An arginine projects from a loop of the pyridoxal phosphate homeostasis protein of a Hydrogenedentes bacterium, in a site that mixes charged side chains with hydrophobic ones. The binder facing it is a nanobody, numbered sequentially along its chain. Every structure and effect on binding described here is a computed estimate, not a measurement.

The target: MKMTNKENIKKNLEVIKEKIENARKKSGITEQEITIVAVTKTATIEDVQIVYDLGIRHFGENRIELALEKIKNSPADTQWHMIGTIQRKKIPLILQNCKFVDSVDRVEVAETIQKRITKDNLEKIPILIQLNISGEETKHGFSLSEFEEIYEKIKKFDTLYIRGLMTIAPINANEKVLRQIFGTMRNIAEKYQLKTLSMGMSDDYEIAIEEGATEIRLGRAIFR

The starting nanobody: QVQLVESGGGLVQPGGSLRLSCAASGFIIRNYDLYWVRQAPGKGPEWLSHMMAEFGLKKYTDSVKGRFTISRDNAKNTLYLQMNSLKPDDTAVYYCVALTNSFLSEEYWGQGTQVTVSS

A model of the two together, with the target as the first chain:
Amino acid sequence: MKMTNKENIKKNLEVIKEKIENARKKSGITEQEITIVAVTKTATIEDVQIVYDLGIRHFGENRIELALEKIKNSPADTQWHMIGTIQRKKIPLILQNCKFVDSVDRVEVAETIQKRITKDNLEKIPILIQLNISGEETKHGFSLSEFEEIYEKIKKFDTLYIRGLMTIAPINANEKVLRQIFGTMRNIAEKYQLKTLSMGMSDDYEIAIEEGATEIRLGRAIFR
Amino acid sequence: QVQLVESGGGLVQPGGSLRLSCAASGFIIRNYDLYWVRQAPGKGPEWLSHMMAEFGLKKYTDSVKGRFTISRDNAKNTLYLQMNSLKPDDTAVYYCVALTNSFLSEEYWGQGTQVTVSS
């Protein structure tokens, strides 16, 4: 009963694929496409290559400075997402190494990205606006009440493309709470005609997909 | 059936220009991440340029930035690579590649077109 790391990761992805398909069927959303963002904070460079060989192209890192070796050694068709809390001083490094910024949680972050792209004549970047739907004392993400105002401010930055929304559900939320949070995200995205909903992680992605997620962020479910 | 067919390659002198085309059938090109990749004799593939799906954002490697331009015509379902200021080191077989953003990324490759830069 010997299972290599590659065999374990492959088995995990097969299980994830089946669960994705079942959740898509339950969603009732015609042609819902699901992108897996492989969260690599605890993954090695070898782990990145293994999931790449199995068809994964989207990767997410919480701290850009700790991801540089993985990004440098990854194939050129990998697409790296900044998914963690953004320190403004790290924005130049993020822009140099990531194709997506999924964790814009303050207007000041968006403004700094705009200024840096303009200053360095860099290519424009797609973003997700991070929302804190639960209303719990999380420290990251715009509140629901401020969304309309901040959306109009961020929309004016011409170096940023608002591709959609991101949220992180509370740890240990029950199914009813999860569906309320994810359903609220879907309603906002529909109102603003935003296509990308990045929501759902290892413990709640099936419910997130049922409620309309288009991107899920999986670390433990893939690598363990 | 999904197909990608490259054309426009050929022999060109250093400093010259070529425009490569990649005609797609069986899928809507706008829905895919699109790449140009080249492979020179005895070397591994070099992924030169990326056009991101829906938004059309463009990325280039340093070796071609400023000389090559990726573009697409969604109405013709065709991807292009305009290559200017060609150098002998640009000699390679050039491929277009389309990837989906789905869980199992579907990767479609054309057959390739030869570009030879020689005096």
């Amino acid at each position: 009963m010997k299972m290599t790391n590659k065999e374990n990761i492959k088995k995990n992805l097969e299980v994830i694929k089946e669960k994705i398909e079942n959740a898509r069927k339950k969603s009732g959303i015609t042609e819902q496409e699901i992108t897996i963002v492989a969260v690599t904070k605890t993954a090695t460079i070898e782990d990145v290559q293994i999931v790449y060989d199995l068809g994964i192209r989207h990767f997410g890192e919480n701290r850009i400075e700790l991801a540089l070796e993985k990004i440098k050694n990854s194939p050129a068709d990998t697409q790296w997402h900044m998914i963690g809390t953004i320190q403004r001083k790290k924005i130049p490094l993020i822009l140099q190494n990531c194709k997506f910024v999924d964790s814009v949680d303050r207007v000041e972050v968006a403004e700094t990205i705009q200024k840096r792209i303009t200053k360095d004549n860099l290519e424009k970047i797609p973003i997700l606006i991070q929302l804190n739907i639960s209303g719990e004392e999380t420290k990251h993400g715009f509140s629901l009440s401020e969304f309309e105002e901040i959306y109009e401010k961020i929309k004016k930055f011409d170096t940023l493309y608002i591709r959609g929304l991101m949220t992180i559900a509370p740890i240990n939320a029950n199914e009813k709470v999860l569906r309320q949070i994810f359903g609220t995200m879907r309603n906002i995205a529909e109102k603003y005609q935003l296509k990308t909903l990045s929501m759902g992680m290892s413990d709640d992605y099936e419910i997130a997909i049922e409620e309309g997620a288009t991107e899920i962020r999986l670390g433990r479910a893939i690598f363990r | 059936q999904v197909q990608l067919v490259e054309s426009g390659g050929g022999l060109v002198q250093p400093g010259g220009s070529l425009r490569l085309s990649c005609a797609a059938s069986g899928f809507i090109i706008r829905n895919y991440d699109l790449y140009w990749v080249r492979q020179a004799p005895g070397k591994g593939p070099e992924w030169l340029s990326h056009m991101m799906a829906e938004f059309g954002l463009k990325k280039y490697t340093d070796s071609v930035k400023g000389r090559f331009t990726i573009s697409r015509d969604n109405a013709k379902n065709t991807l292009y690579l305009q290559m200017n200021s060609l150098k002998p080191d640009d000699t390679a077989v050039y491929y277009c590649v389309a990837l989906t953003n789905s869980f199992l990324s579907e990767e479609y490759w054309g057959q390739g077109t030869q570009v030879t830069v020689s005096s």

The nanobody's CDR3 lies against the target's Arg57 and a neighboring helix, CDR1 meets Asp77 and Gln79, and CDR2 reaches across to Pro126 and Tyr161. Each mutant is made from, and compared with, the best design so far, called the template.

With asparagine in place of Lys59 and threonine in place of Phe103, the binder's predicted affinity falls sharply. In the template, Lys59 rests against the target's Glu123, and the Phe103 ring covers Lys17, Ile20 and Ile36. Both replacements are smaller and may leave these surfaces exposed, but the mutant has no reliable pose in which to check this.

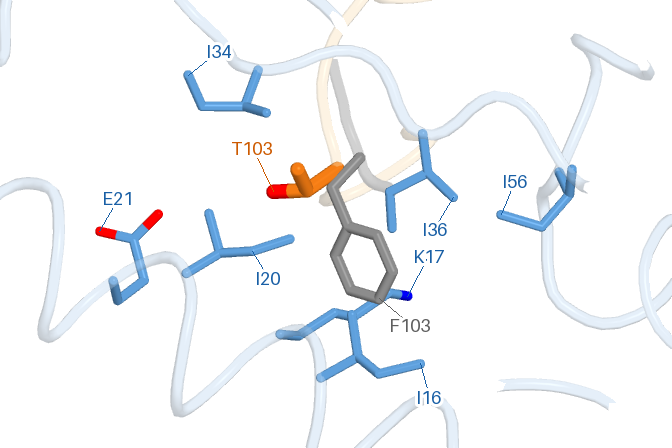
Threonine in place of Phe103 near the target's Lys17, Ile20 and Ile36, with the old side chain gray, the new one orange and target residues blue. These views use one predicted model apiece and draw its polar contacts as dashes; a bond that most other predictions lack is treated as absent in the text.

The mutant with serine in place of Tyr35, glycine in place of Ser102 and threonine in place of Ser105 is predicted to perform worse than the template. Tyr35 lies against the target's Asp77 and hydrogen-bonds to its backbone, a reach that serine lacks. Ser105 bonds to the backbone of the target's Gly55, while Ser102 only grazes Ile34 and Thr35. The mutant's placement is uncertain, and the loss cannot be assigned to one mutation.

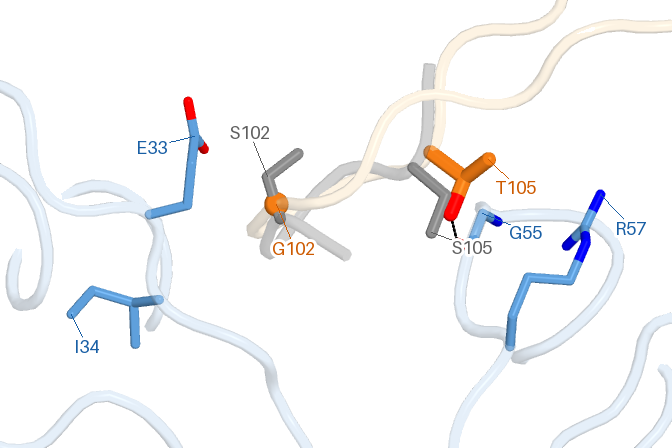
Threonine in place of Ser105 and glycine in place of Ser102, with the target's Glu33, Ile34, Gly55 and Arg57.

Threonine in place of Asp33, leucine in place of Phe55 and histidine in place of Leu57 likely make a looser binder. The template's Asp33 hydrogen-bonds to the target's Gln79, Phe55 leans on Tyr161 and Arg163, and Leu57 nestles among Lys124, Ile125, Pro126 and Tyr161. Polar histidine may suit that largely hydrophobic niche poorly, though no dependable pose emerges.

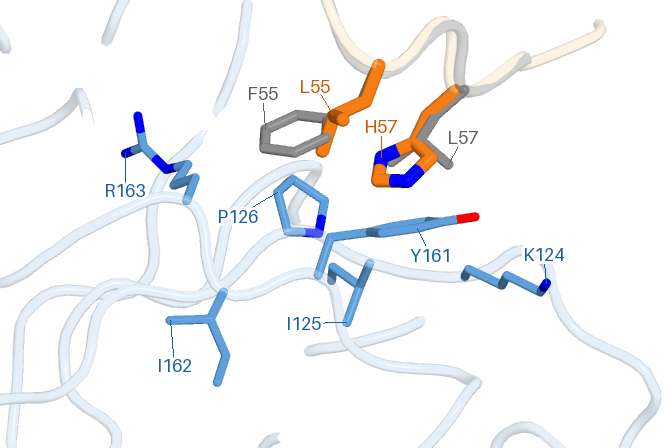
Histidine in place of Leu57 and leucine in place of Phe55, laid onto the template's pose beside the target's Lys124, Pro126 and Tyr161.

Leucine in place of Tyr35, with serine in place of Leu99, is estimated to diminish binding greatly. Leucine has no hydroxyl to offer the backbone of the target's Asp77, and serine offers little of the surface that Leu99 lays against Arg57. These explanations rest on the template alone, since the mutant cannot be placed with confidence.

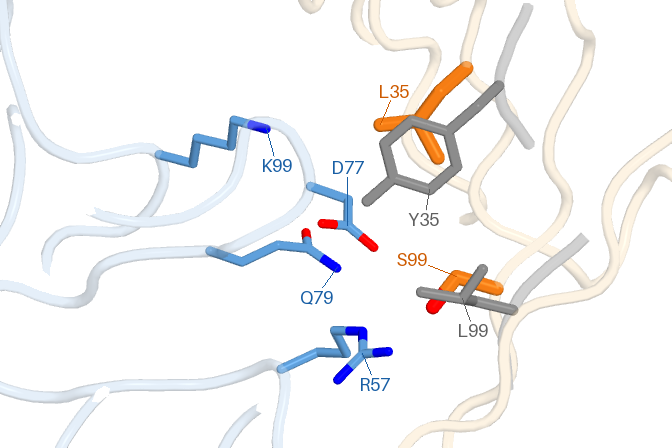
Leucine in place of Tyr35 and serine in place of Leu99, with the target's Arg57, Asp77 and Gln79.

Threonine in place of Tyr35, phenylalanine in place of Met52 and glutamine in place of Ser102 are predicted to weaken binding severely. The tyrosine's hold on the target's Asp77 is again removed. Flexible Met52 fits against the target's Lys99, Phe100 and Pro126, where a rigid ring might be harder to accommodate. The mutant's pose is unresolved.

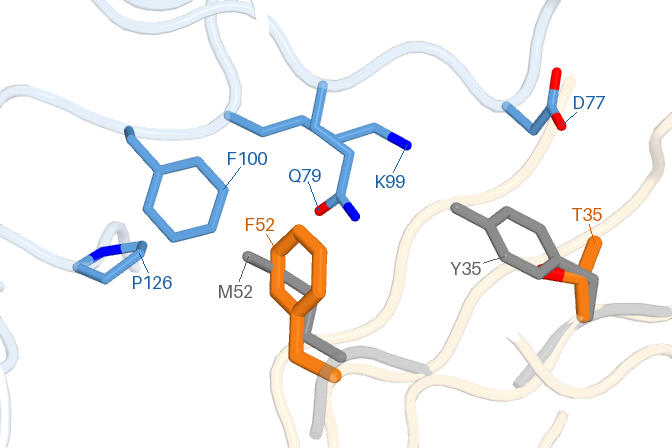
Phenylalanine in place of Met52 and threonine in place of Tyr35, laid onto the template's pose near the target's Asp77, Lys99, Phe100 and Pro126.

With the template as the baseline, aspartate in place of Asn101 and leucine in place of Phe103 lower predicted affinity by a wide margin. Asn101 hydrogen-bonds to the target's His58, and aspartate turns that neutral amide into a charge. Leucine keeps position 103 hydrophobic but changes its shape. Without a trustworthy pose, either could be responsible.

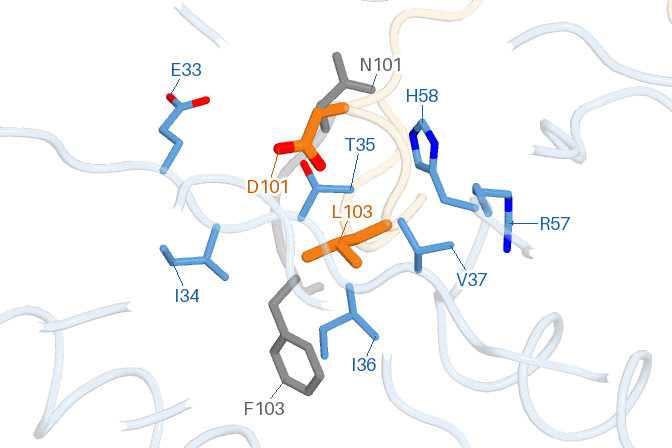
Leucine in place of Phe103 and aspartate in place of Asn101, laid onto the template's pose near the target's Ile34, Ile36 and His58.

With lysine in place of Tyr35 and tryptophan in place of Phe55, modelled affinity drops steeply. Lysine might seem a natural partner for the target's Asp77, but the tyrosine works through packing and a bond to the backbone, which a positive charge need not reproduce. Tryptophan adds bulk beside Tyr161 and Arg163. No convincing pose is found.

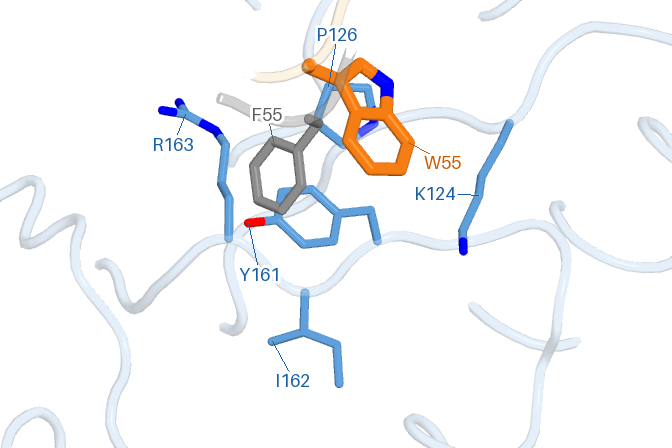
Tryptophan in place of Phe55, with the target's Pro126, Tyr161 and Arg163.

The mutant with glycine in place of Asn101 and lysine in place of Glu106 is predicted to perform far better than the template. The hydrogen bond to the target's His58 disappears, and neither new residue keeps a steady contact with the target. The binder's Leu104, however, now settles against the target's Gly55 and Ile56. Glycine may let CDR3 adopt a better-fitting shape, or the charge reversal may act indirectly, but the contacts do not decide the matter. This mutant becomes the template.

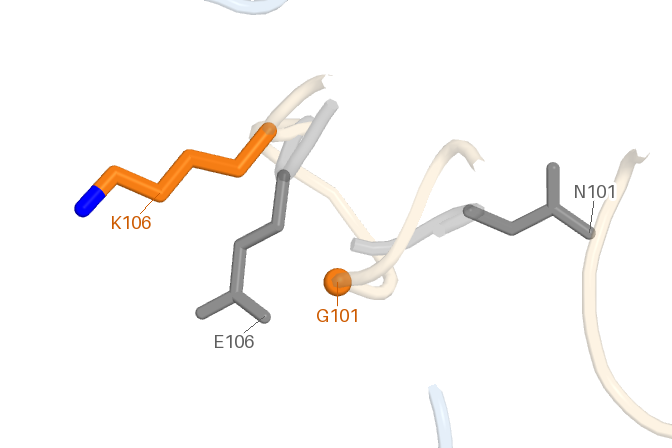
Glycine in place of Asn101 and lysine in place of Glu106, with the old binder laid onto the new pose and no target residue close enough to draw.

Proline in place of Phe55 and glycine in place of Ser102 likely loosen binding. Proline still touches the target's Tyr161 but no longer Arg163, and glycine only brushes Glu33, against which the serine now packs. The binder's Glu54 gains a hydrogen bond to Tyr161, while Tyr35 loses its bond to the Asp77 backbone. The new bond apparently does not repay these losses.

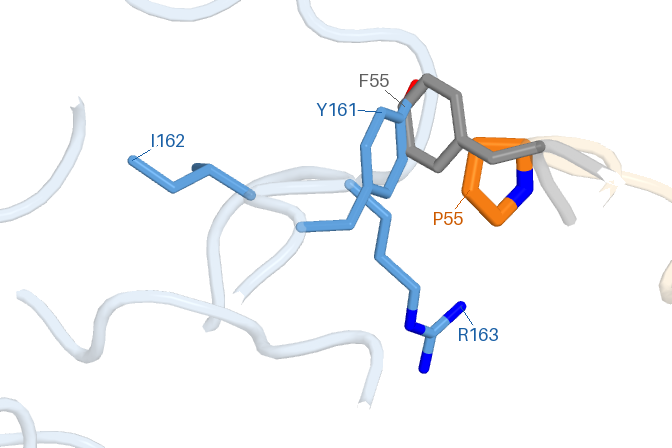
Proline in place of Phe55, with the target's Tyr161, Ile162 and Arg163.

Threonine in place of Lys58 and isoleucine in place of Phe103 are estimated to boost binding. In the current template, Phe103 touches the target's Lys17 and Ile36 and makes a backbone hydrogen bond with Ile34. Isoleucine gives up Lys17 and that bond, and fits against Ile20, Glu21 and Ile36. Position 58 hardly meets the target's Glu123 before or after, but nearby Tyr60 gains a backbone hydrogen bond to it, while the binder's Leu57 loses touch with Ile125. Either a snugger fit at 103 or the adjustment around CDR2 could explain the gain. Both mutations enter the template.

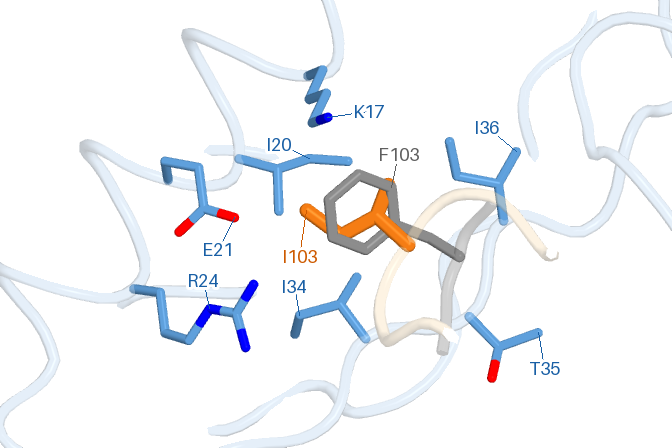
Isoleucine in place of Phe103, with the target's Lys17, Ile20, Glu21 and Ile36.

Aspartate in place of Arg30, glutamate in place of Leu99 and glutamine in place of Glu107 are predicted to strengthen binding. The template's Glu107 forms a salt bridge with the target's Arg57 and a hydrogen bond to Tyr52, but sits near the like charge of Asp77. Neutral glutamine drops these interactions and hydrogen-bonds to Asp77. Glu99 takes over the salt bridge and keeps the leucine's packing on Arg57, although it too lies against Asp77. Position 30 has no lasting contact in either form. The acid may simply be better placed at 99, and all three mutations are carried forward.

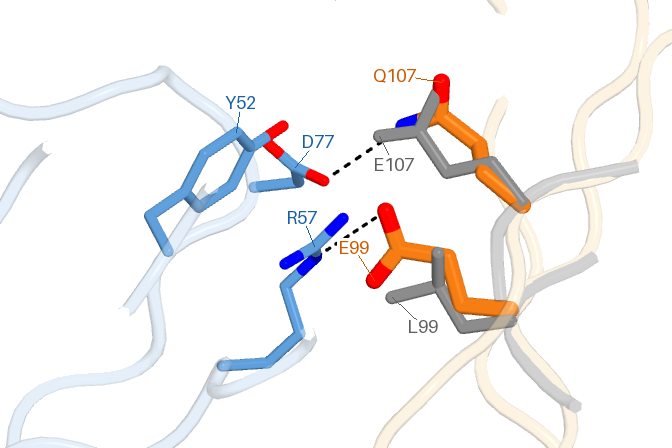
Glutamine in place of Glu107 and glutamate in place of Leu99, with the target's Tyr52, Arg57 and Asp77.

Relative to this template, glutamine in place of His50 and tyrosine in place of Phe55 greatly lower predicted affinity. His50 presses on the target's Gln79 and Lys99 and hydrogen-bonds to the latter, and glutamine can form such bonds but lacks the flat ring. Tyrosine adds a hydroxyl to the ring resting on Tyr161. The mutant has no credible pose to distinguish these effects.

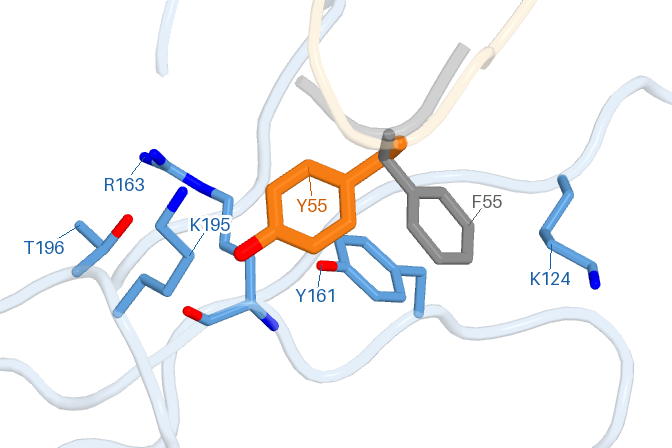
Tyrosine in place of Phe55, laid onto the template's pose near the target's Tyr161, Arg163 and Lys195.

With aspartate in place of Ser102, threonine in place of Ile103 and isoleucine in place of Leu104, computed affinity falls a long way. Asp102 comes up against the target's Glu33, also an acid, which the serine only skims. Thr103 keeps Ile36 and hydrogen-bonds to the Ile34 backbone but loses Ile20. Ile104 keeps Gly55 and trades Ile56 for Lys17. The new polar bonds seem a poor exchange for hydrophobic contact with the target's isoleucines.

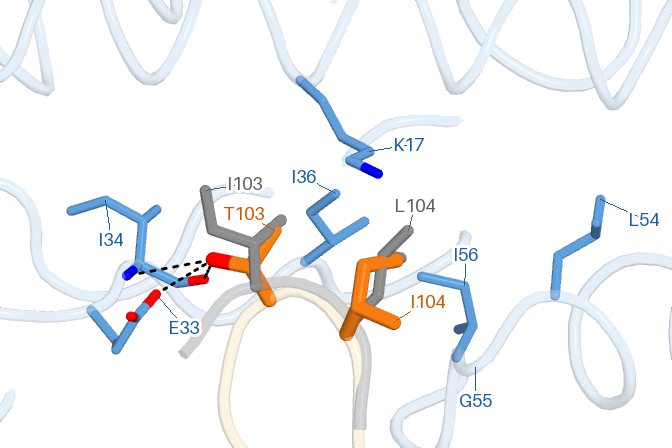
Threonine in place of Ile103 and isoleucine in place of Leu104, with the target's Lys17, Ile34, Ile36, Gly55 and Ile56.

The mutant with tryptophan in place of Phe55 and glutamate in place of Ser105 is expected to perform far worse than the template. Tryptophan again enlarges the ring beside the target's Tyr161. Ser105 pairs backbone to backbone with Gly55, and so close an approach may leave little room for a long, charged side chain. The pose is too uncertain to confirm either idea.

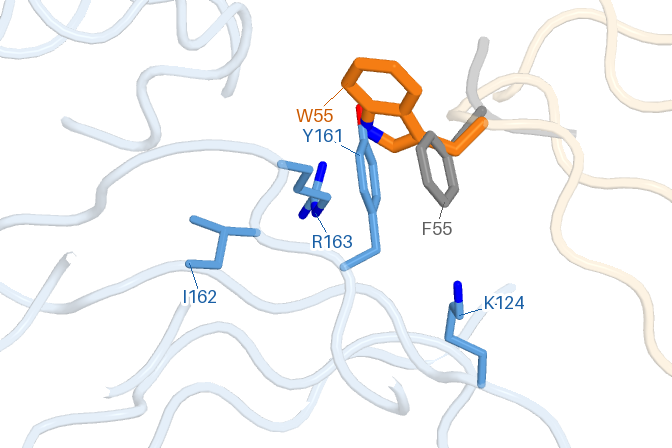
Tryptophan in place of Phe55, laid onto the template's pose near the target's Lys124, Tyr161 and Arg163.

The best design overall carries Asp30, Thr58, Glu99, Gly101, Ile103, Lys106 and Gln107. It has a confidently modelled interface and is predicted to bind far better than the starting nanobody.

Its sequence: QVQLVESGGGLVQPGGSLRLSCAASGFIIDNYDLYWVRQAPGKGPEWLSHMMAEFGLTKYTDSVKGRFTISRDNAKNTLYLQMNSLKPDDTAVYYCVAETGSILSKQYWGQGTQVTVSS

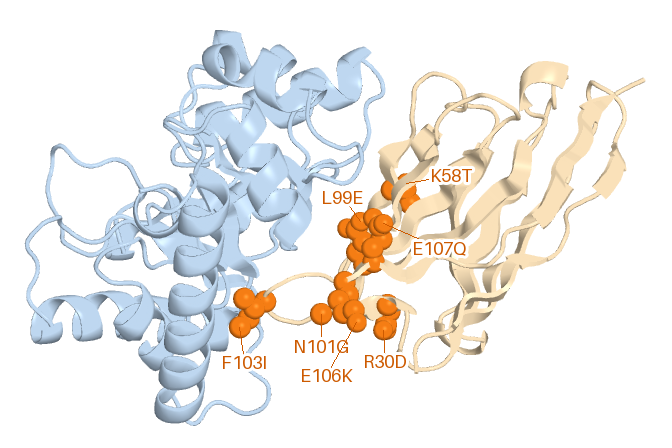
The final complex, with the target pale blue, the binder pale orange and side chains that differ from the start as orange spheres.

Because every mutant combines several mutations, the lessons for single positions remain inferences. In CDR3, the predictions favor an acid at 99 for the target's Arg57 and a neutral amide at 107 for Asp77. They favor Ile103 against the target's Ile20 and Ile36, Leu104 against Gly55 and Ile56, and a small serine at 105 for backbone pairing. Gly101 and Lys106 come with the largest predicted gain, although neither steadily touches the target.

Elsewhere the predictions favor keeping the binder's Tyr35 and Trp47 on Asp77, and Asp33 and His50 as hydrogen-bond partners for Gln79 and Lys99. Hydrophobic Met52, Phe55 and Leu57 cover the target's Phe100, Pro126 and Tyr161, while Lys59 and Tyr60 hold Glu123 and Lys124. The changes to avoid are replacing Tyr35 or Phe55, which fares worse in every combination tried, putting polar threonine at 103, and adding acids at 101, 102 or 105.